Designing an antibody against a DUF3194 protein

The target is a DUF3194 domain-containing protein from Thermoprotei, possibly one domain of a longer chain.

Target sequence: MFVDKKESSIISLNLDLEKIDENVLSEIIFDAEEIIRQYIVKEVGDKLVSDLNITIIVDKNDKITFTIDVAFSAPKFLEMEYDNIIDNAIRNAAKVIEERLMMYVKK

The binder is an antibody Fv with a heavy chain (HC) and a light chain (LC).

Starting design: VH: EVKLVESGGGLVKPGGSLKLSCAASGFTLSSGLSSWVRQTADKRLEWVASIFLTDDTFYSGSVKGRFTISRDIARNILYLQMSSLRSEDTAMYYCARVDFYSLSKFHWGQGTLVTVSS VL: DVVVTQTPLSLPVSLGDQASISCRSSEVYSSDRRKNRIEWYLQKPGQSPKLLIYKGSNRAPGVPDRFSGSGSGTDFTLKISRVEAEDLGVYYCFDRLIFSWKFGGGTKLEIK

Predicted structure:
């Protein structure tokens, strides 16, 4: 069974965007991807998940927008809500993204 | 300075209950990842439970359904409520903390001993 | 279940010897990222574990340069170039998965 889900999130913090360069964003994307990957593998089972693909796109304009696309294959016979598992994985990643960005909030 | 101090360990009979506490200072429990890890007499280390900054909780298979991790943000205390205790739960219990983006900042408490024996 | 296998379980040495400890993870999905999660700890008697190596090869502050970490994929190694008395104890390999922490079984470094 293939599962594919795409979500976008806009961070509405009062951020100092000039201090958030590509190195900062690259580190945040790496951590966010690891959180999503490990959450899905933990919830489904590392031997039961296949073809896991996580894509994170960041648009930095007057706001920062993260677009997250998650796709994987897992057995249909498991009584799992795969869409809810993806939603929870993305929610956990979003909180970490926010925590990392808090040091750039304008005072 | 990050400091973690466990308490509440002791001797308990199988099937009993015990609540562990971990007083934290130098950071707030509302951030990062807070966990319990145990070390058995043969020196094996086993992850027990974690609580995420979203309040999502995660448990090892050996304790799921019997243990509950929780925290009191106002008092900055992490808890482990243990129920239906078994002899294999005998261990030194450590409170631990990790920053999500820095995986190199792993902090341990001194531990509190739990002994489950008839 | 993800398993972290550490070998040997006991490593008798003479002072001044070179020592090598291996760590292998059964997880396949994060192998290109696993080095960033690999840590090595030393536990001396009566103490909690102390960090030696993080991100597979980086020495923690205050750790002598006789300690080195290497490896990639599923296989990682801790080397001690010249064992000293203060190096004795139990060494742990740790794959720091965010939602499920996996420790190796430990390696006791001891005098022959």
């Amino acid at each position: 069974m293939f599962v594919d889900k795409k979500e976008s999130s806009i961070i509405s913090l009062n951020l100092d965007l000039e201090k958030i360069d590509e190195n900062v964003l690259s580190e945040i994307i790496f951590d966010a991807e690891e959180i999503i990957r490990q959450y899905i593998v933990k919830e489904v089972g590392d031997k039961l998940v296949s073809d896991l693909n996580i894509t994170i796109i960041v648009d930095k304009n007057d706001k920062i927008t993260f677009t997250i696309d998650v796709a994987f294959s897992a057995p249909k016979f498991l009584e799992m809500e795969y869409d809810n598992i993806i939603d929870n994985a993305i929610r956990n990643a979003a909180k970490v993204i926010e925590e990392r960005l808090m040091m750039y909030v304008k005072k | 300075e990050v400091k973690l101090v466990e308490s509440g360990g002791g001797l308990v009979k199988p099937g009993g209950s015990l609540k562990l506490s971990c007083a934290a200072s130098g950071f707030t429990l509302s951030s990062g990842l807070s966990s319990w890890v145990r070390q058995t007499a043969d020196k094996r280390l086993e992850w027990v439970a974690s609580i995420f900054l979203t309040d999502d909780t995660f448990y090892s298979g050996s304790v799921k359904g019997r243990f509950t991790i929780s925290r009191d943000i106002a008092r900055n205390i992490l808890y482990l409520q243990m129920s239906s205790l078994r002899s294999e739960d005998t261990a030194m219990y450590y409170c631990a903390r990790v920053d999500f983006y820095s995986l190199s900042k792993f902090h341990w408490g001194q531990g509190t001993l739990v002994t489950v024996s008839s | 279940d993800v398993v972290v296998t550490q070998t040997p379980l006991s490593l008798p040495v003479s002072l001044g010897d070179q020592a090598s400890i291996s760590c292998r993870s059964s997880e396949v999905y994060s192998s290109d990222r696993r080095k960033n999660r690999i840590e090595w700890y030393l536990q001396k008697p009566g103490q909690s574990p102390k960090l030696l190596i993080y991100k597979g090869s980086n020495r923690a502050p205050g750790v002598p340069d006789r300690f080195s970490g290497s490896g990639s994929g599923t296989d990682f190694t801790l080397k001690i170039s010249r064992v000293e008395a203060e190096d004795l104890g139990v060494y742990y390999c740790f794959d720091r998965l965010i939602f499920s922490w996996k420790f190796g079984g430990g390696t006791k470094l001891e005098i022959k």

The site is largely helical, centred on target residues F30 to K42 and R91 to R100. Numbering is sequential along each chain, and residues without HC or LC belong to the target. All structures and binding changes here are computed, not observed. Each step modifies the running best, initially the starting design.

Step 1. HC D56 forms a salt bridge with R91 and a hydrogen bond with N92, while LC I98 rests against E34, I35 and Q38, its backbone bonding to Q38. What do HC D56→R and LC I98→P do? Result: Predicted affinity decreases sharply, and no reliable pose emerges. Arginine may repel R91, and proline removes a backbone NH, but either swap could be responsible.

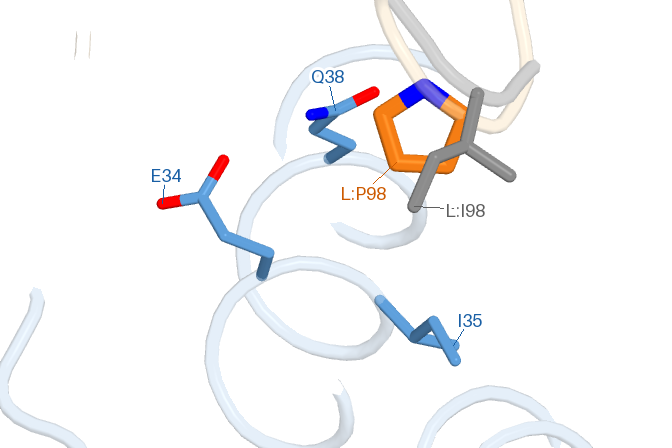
LC I98→P, laid onto the earlier pose near target E34, I35 and Q38, with the old side chain gray, the new one orange and target residues blue. Each close-up shows one of several predicted models, with close polar atoms joined by dashes; a bond that most other predictions lack is treated as absent in the text.

Step 2. HC F106, in CDR-H3, has no lasting contact with the target. Does HC F106→I matter? Result: The modelled interaction gets stronger, and this becomes the running best. Isoleucine makes no steady contact either, while HC F100 leaves V96 and LC R37 loses its salt bridge to E34. The contacts do not explain the gain; an effect on loop shape is possible.

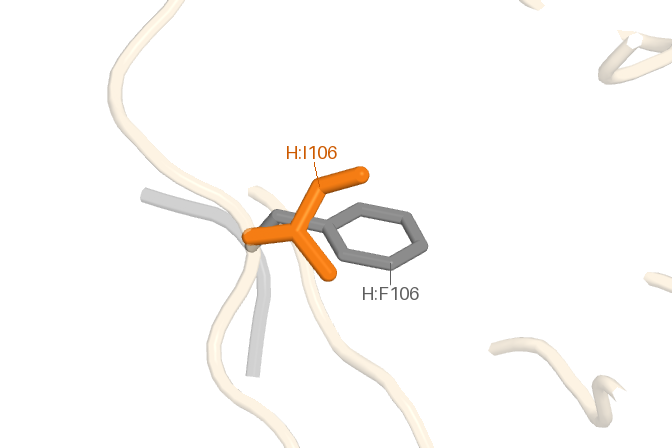
HC F106→I, with no target residue near enough to draw.

Step 3. HC F58 lies against Y39 and K42, LC L97 against Q38, and LC F99 against I35, Q38, Y39 and K42. How do HC F58→M, LC L97→I and LC F99→I fare? Result: The calculation disfavors them. The methionine adds E43 and LC I97 keeps Q38, but LC I99 misses I35 and K42. A broad ring may cover this patch better, though no swap is isolated.

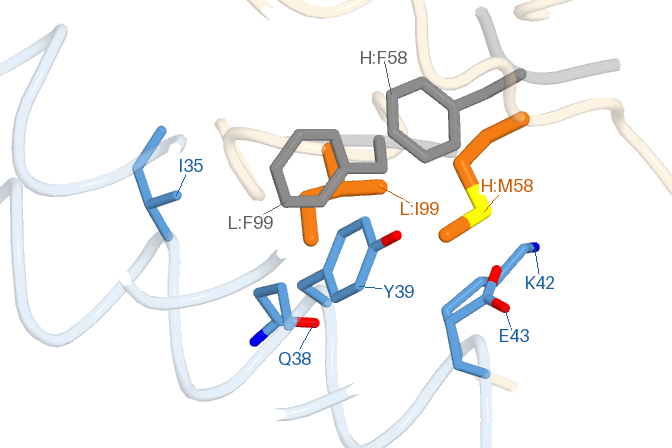
LC F99→I and HC F58→M with target I35, Q38, Y39, K42 and E43.

Step 4. HC F58 meets Y39 and K42, HC F100 meets I35, and HC Y101 meets R100. What follows from HC F58→Y, HC F100→N and HC Y101→W? Result: The modelled interaction gets much weaker, with no dependable placement of the antibody. Asparagine may sacrifice hydrophobic contact, or tryptophan may crowd the loop.

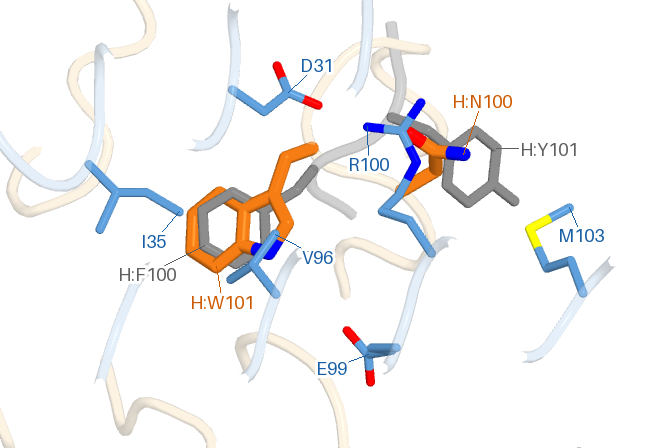
HC Y101→W and HC F100→N with target D31, I35, V96, E99, R100 and M103.

Step 5. The ring of HC Y101 leans on R100. What does HC Y101→S do alone? Result: Predicted affinity is essentially unchanged, so the running best stays. Serine only grazes E99, R100 and M103, while HC F100 regains V96 and HC D99 nears the like-charged E99. The tyrosine ring appears dispensable.

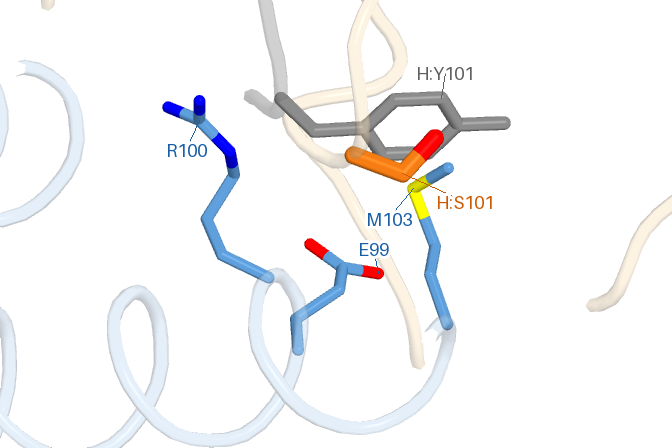
HC Y101→S with target E99, R100 and M103, the old binder laid onto the new pose.

Step 6. LC I98 sits against E34, I35 and Q38, with a backbone hydrogen bond to Q38. How does LC I98→T compare? Result: It is strongly disfavored by the calculation, which finds no convincing pose. Threonine retains the branching and the backbone NH but is smaller and polar, so isoleucine's nonpolar bulk probably matters.

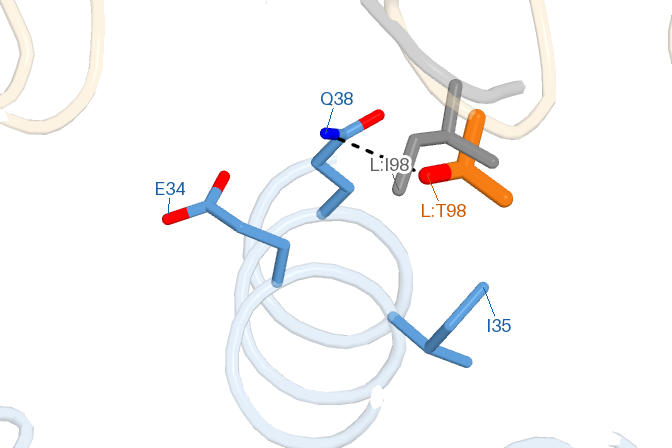
LC I98→T with target E34, I35 and Q38.

Step 7. HC T54 hydrogen-bonds to N92 and touches K95; LC Y29 contacts R37, V41, D46 and L52; LC F99 covers I35, Q38, Y39 and K42. What about HC T54→N, LC Y29→A and LC F99→M? Result: Predicted affinity decreases greatly, and the pose becomes uncertain. Losing aromatic surface from the light chain is a plausible cause, but the heavy-chain swap may contribute.

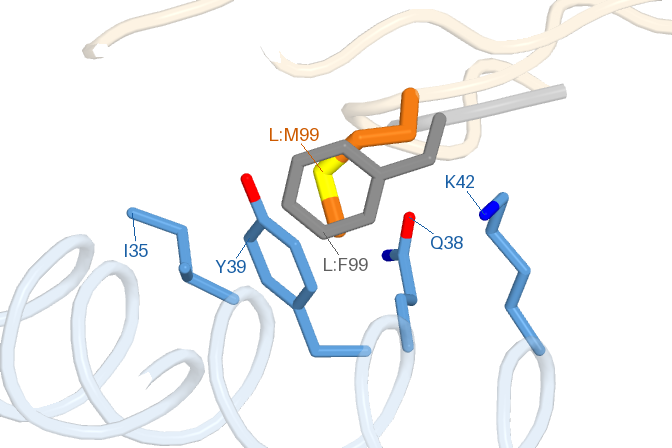
LC F99→M with target I35, Q38, Y39 and K42.

Step 8. HC F100 touches I35, as does LC F99, which also spans Q38, Y39 and K42. Where do HC F100→Q and LC F99→W lead? Result: The modelled interaction gets far weaker, without a trustworthy pose. Glutamine may be too polar for its surroundings, or tryptophan too large; the pair cannot tell us which.

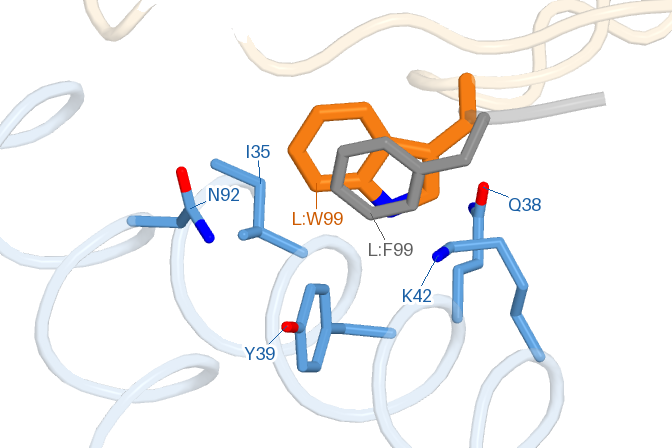
LC F99→W with target I35, Q38, Y39, K42 and N92.

Step 9. HC L53 contacts K95 and E99, HC F58 contacts Y39 and K42, and HC L103 brushes D31. What happens with HC L53→R, HC F58→W and HC L103→Y? Result: Predicted affinity decreases. Arginine keeps only E99, tryptophan keeps only Y39, and tyrosine finds no steady partner. LC I98 also loses packing against Q38. The larger side chains may disturb the fit, outweighing a new salt bridge from LC K55 to E27.

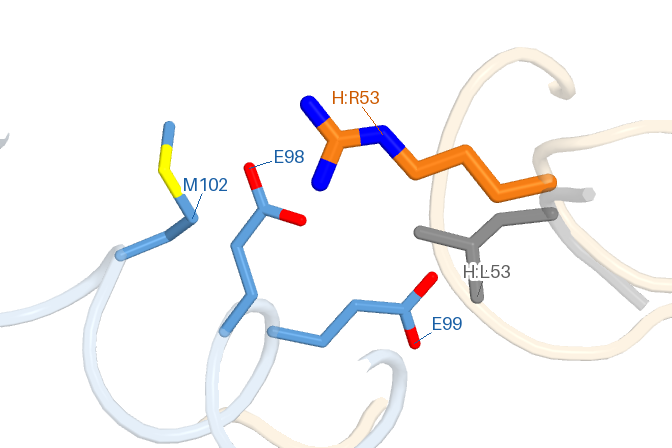
HC L53→R with target E98, E99 and M102, the old binder laid onto the new pose.

Step 10. LC F99 lies across I35, Q38, Y39 and the positively charged K42. What is the effect of LC F99→E? Result: The calculation strongly disfavors it and cannot settle on a pose. Glutamate could in principle pair with K42, but replacing the ring with a charge beside I35 and Y39 probably costs much more.

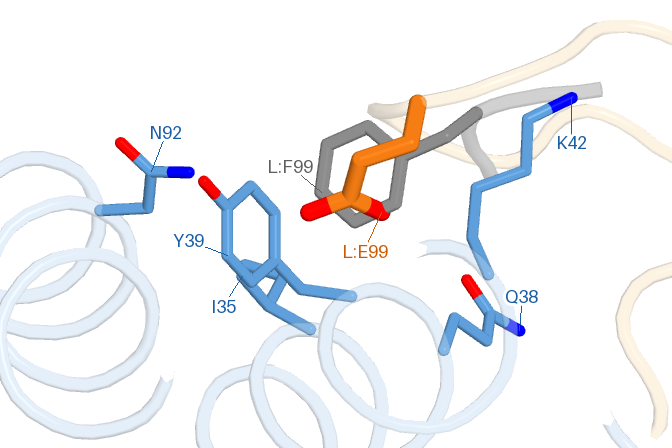
LC F99→E with target I35, Q38, Y39, K42 and N92.

Step 11. HC F58 rests on Y39 and K42. LC R33 forms salt bridges with E33 and E34, but sits near the target's positive R37. How do HC F58→Y and LC R33→G play out? Result: The modelled interaction stays about as strong, and the running best is retained. The pose shifts: tyrosine meets Q38 and K42, glycine has no steady contact, and HC F100 gains V96 and E99. New packing, or relief of charge repulsion, may offset the lost salt bridges.

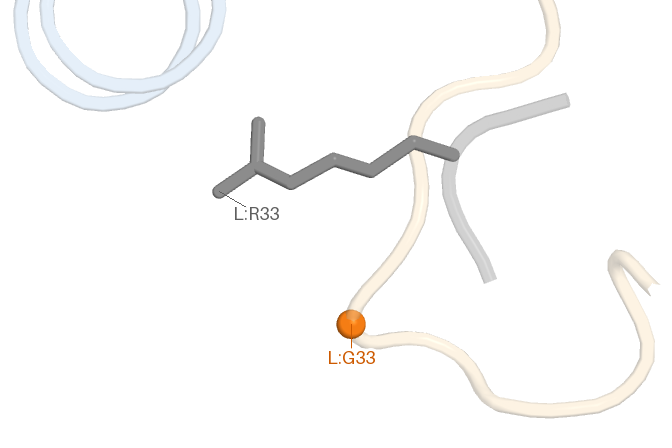
LC R33→G, the old binder laid onto the new pose, with no target residue near enough to draw.

Step 12. HC Y101 lies against R100, and HC L103 just reaches D31. What do HC Y101→Q and HC L103→K bring? Result: Predicted affinity increases, and both swaps are carried forward. Glutamine hydrogen-bonds to the backbone of E99, and HC F100 returns to V96, although HC D99 approaches E99. Lysine has no steady partner but might complement nearby acidic residues. Neither swap can take sole credit.

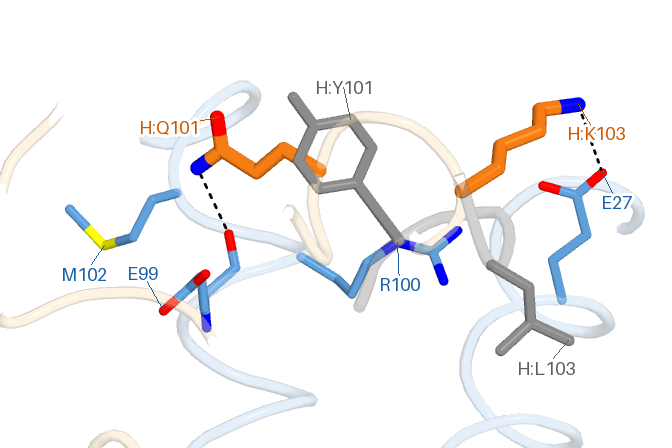
HC Y101→Q and HC L103→K with target E27, E99, R100 and M102, the old binder laid onto the new pose.

Step 13. LC R33 pairs with E33 and E34, while LC R37 skims E34 and Q38. What comes of LC R33→Q and LC R37→G? Result: The modelled interaction gets weaker. Glutamine touches only the target's R37, and glycine makes no lasting contact. Since step 11 tolerated losing LC R33, the cost may come from removing both positive charges or from loosening the loop.

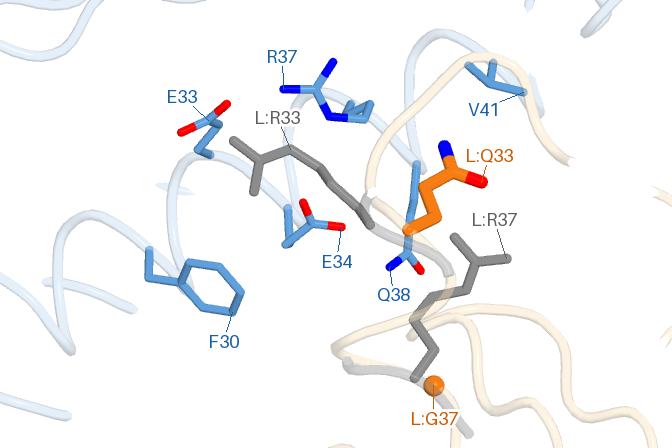
LC R33→Q and LC R37→G with target F30, E33, E34, R37, Q38 and V41.

Step 14. HC F52 covers N92 and V96, HC T54 hydrogen-bonds to N92, and LC R33 bridges to E33 and E34. How are HC F52→V, HC T54→N and LC R33→H judged? Result: Predicted affinity decreases steeply. Valine hardly reaches N92, asparagine only brushes R91 and K95, and histidine lies against F30. LC R37 regains its salt bridge to E34, but this probably cannot offset the looser hold around N92.

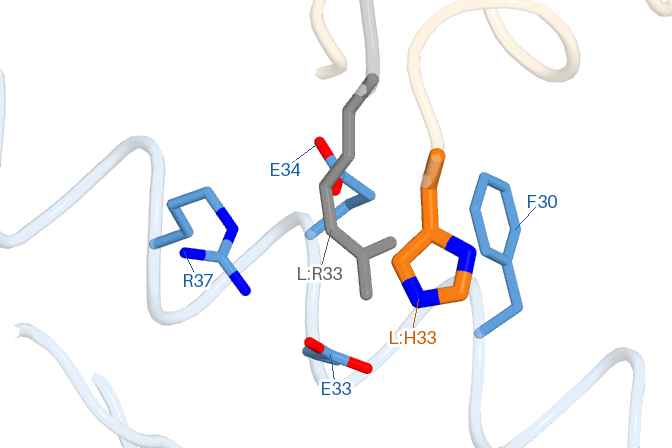
LC R33→H with target F30, E33, E34 and R37.

Step 15. HC L53 rests against K95, and LC R33 pairs with E33 and E34. What changes with HC L53→Q and LC R33→E? Result: The pair is disfavored by the calculation. The pose moves, and glutamine hydrogen-bonds to E99, but HC G32 and HC Q101 lose their bonds to that residue. The new glutamate has no steady contact, perhaps because the target's E33 and E34 repel it.

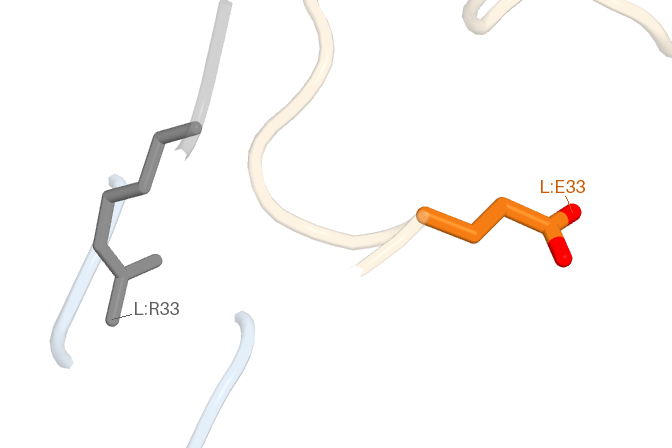
LC R33→E, the old binder laid onto the new pose, with no target residue near enough to draw.

Step 16. HC F100 contacts V96 and E99, LC Y29 contacts R37 and V41, and LC R33 bridges to E33 and E34. What of HC F100→A, LC Y29→F and LC R33→G? Result: The modelled interaction gets much weaker, and no credible pose remains. The glycine was tolerated in step 11, so suspicion falls more on the lost HC F100 ring or LC Y29 hydroxyl.

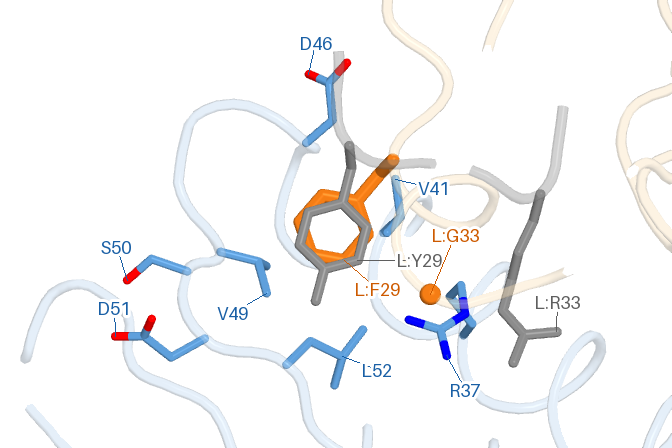
LC Y29→F and LC R33→G with target R37, V41, D46, V49, S50, D51 and L52.

Step 17. HC L53 touches K95, HC Q101 bonds to the E99 backbone, and LC N36 touches F30. What do HC L53→P, HC Q101→S and LC N36→Y yield? Result: The calculation favors them, giving a new running best. Proline keeps K95, tyrosine keeps F30, and LC R33 also reaches F30. Serine gives up the hydrogen bond, but HC D99 no longer lies near E99. Aromatic packing, a stiffer loop or less repulsion could each contribute.

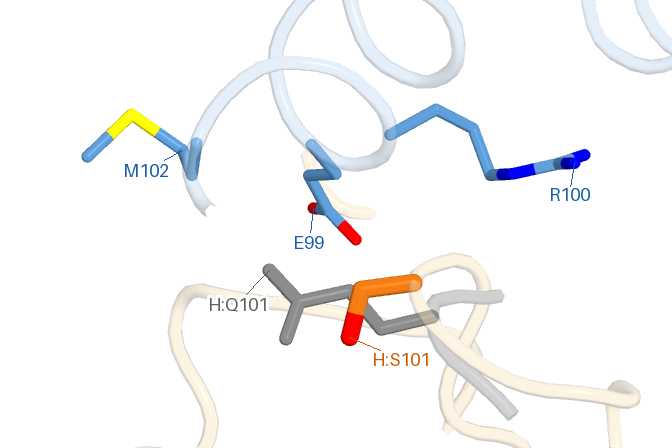
HC Q101→S with target E99, R100 and M102.

This design is the overall best, differing from the start by HC L53→P, HC Y101→S, HC L103→K, HC F106→I and LC N36→Y. Its predicted affinity is much higher, though confidence in the modelled interface is only moderate.

Final design: VH: EVKLVESGGGLVKPGGSLKLSCAASGFTLSSGLSSWVRQTADKRLEWVASIFPTDDTFYSGSVKGRFTISRDIARNILYLQMSSLRSEDTAMYYCARVDFSSKSKIHWGQGTLVTVSS VL: DVVVTQTPLSLPVSLGDQASISCRSSEVYSSDRRKYRIEWYLQKPGQSPKLLIYKGSNRAPGVPDRFSGSGSGTDFTLKISRVEAEDLGVYYCFDRLIFSWKFGGGTKLEIK

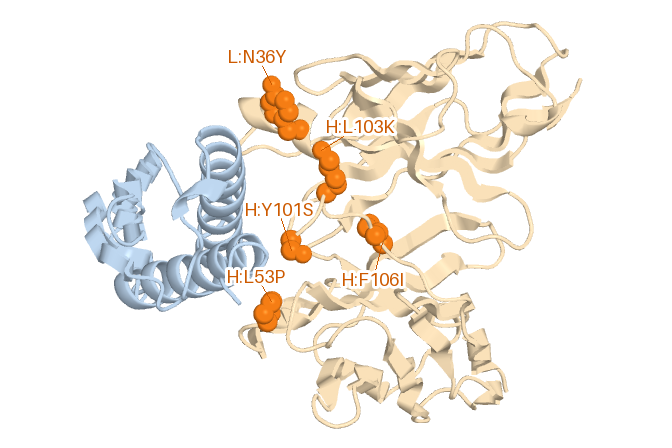
The final complex, target pale blue and binder pale orange, with side chains that differ from the start as orange spheres.

What does this target want? The predictions most clearly favor nonpolar cover over I35, Q38 and Y39: isoleucine at LC 98 and phenylalanine at LC 99, where single polar or charged swaps are very costly. With less certainty, since the swaps came in groups, they favor rings at HC 52 and HC 100 against V96, at HC 58 beside K42, at LC 29 against V41 and at LC 36 against F30. They also favor keeping HC T54 and HC D56 as polar partners for R91 and N92.

A positive LC 33 suits E33 and E34, although one shifted pose manages without it. HC 101 accepts serine or glutamine, and HC 106 prefers isoleucine to phenylalanine despite lacking steady contact. The calculations argue against combinations that set like charges opposite R91 or E33 and E34, strip away the central rings, or introduce tryptophan at HC 58, HC 101 or LC 99.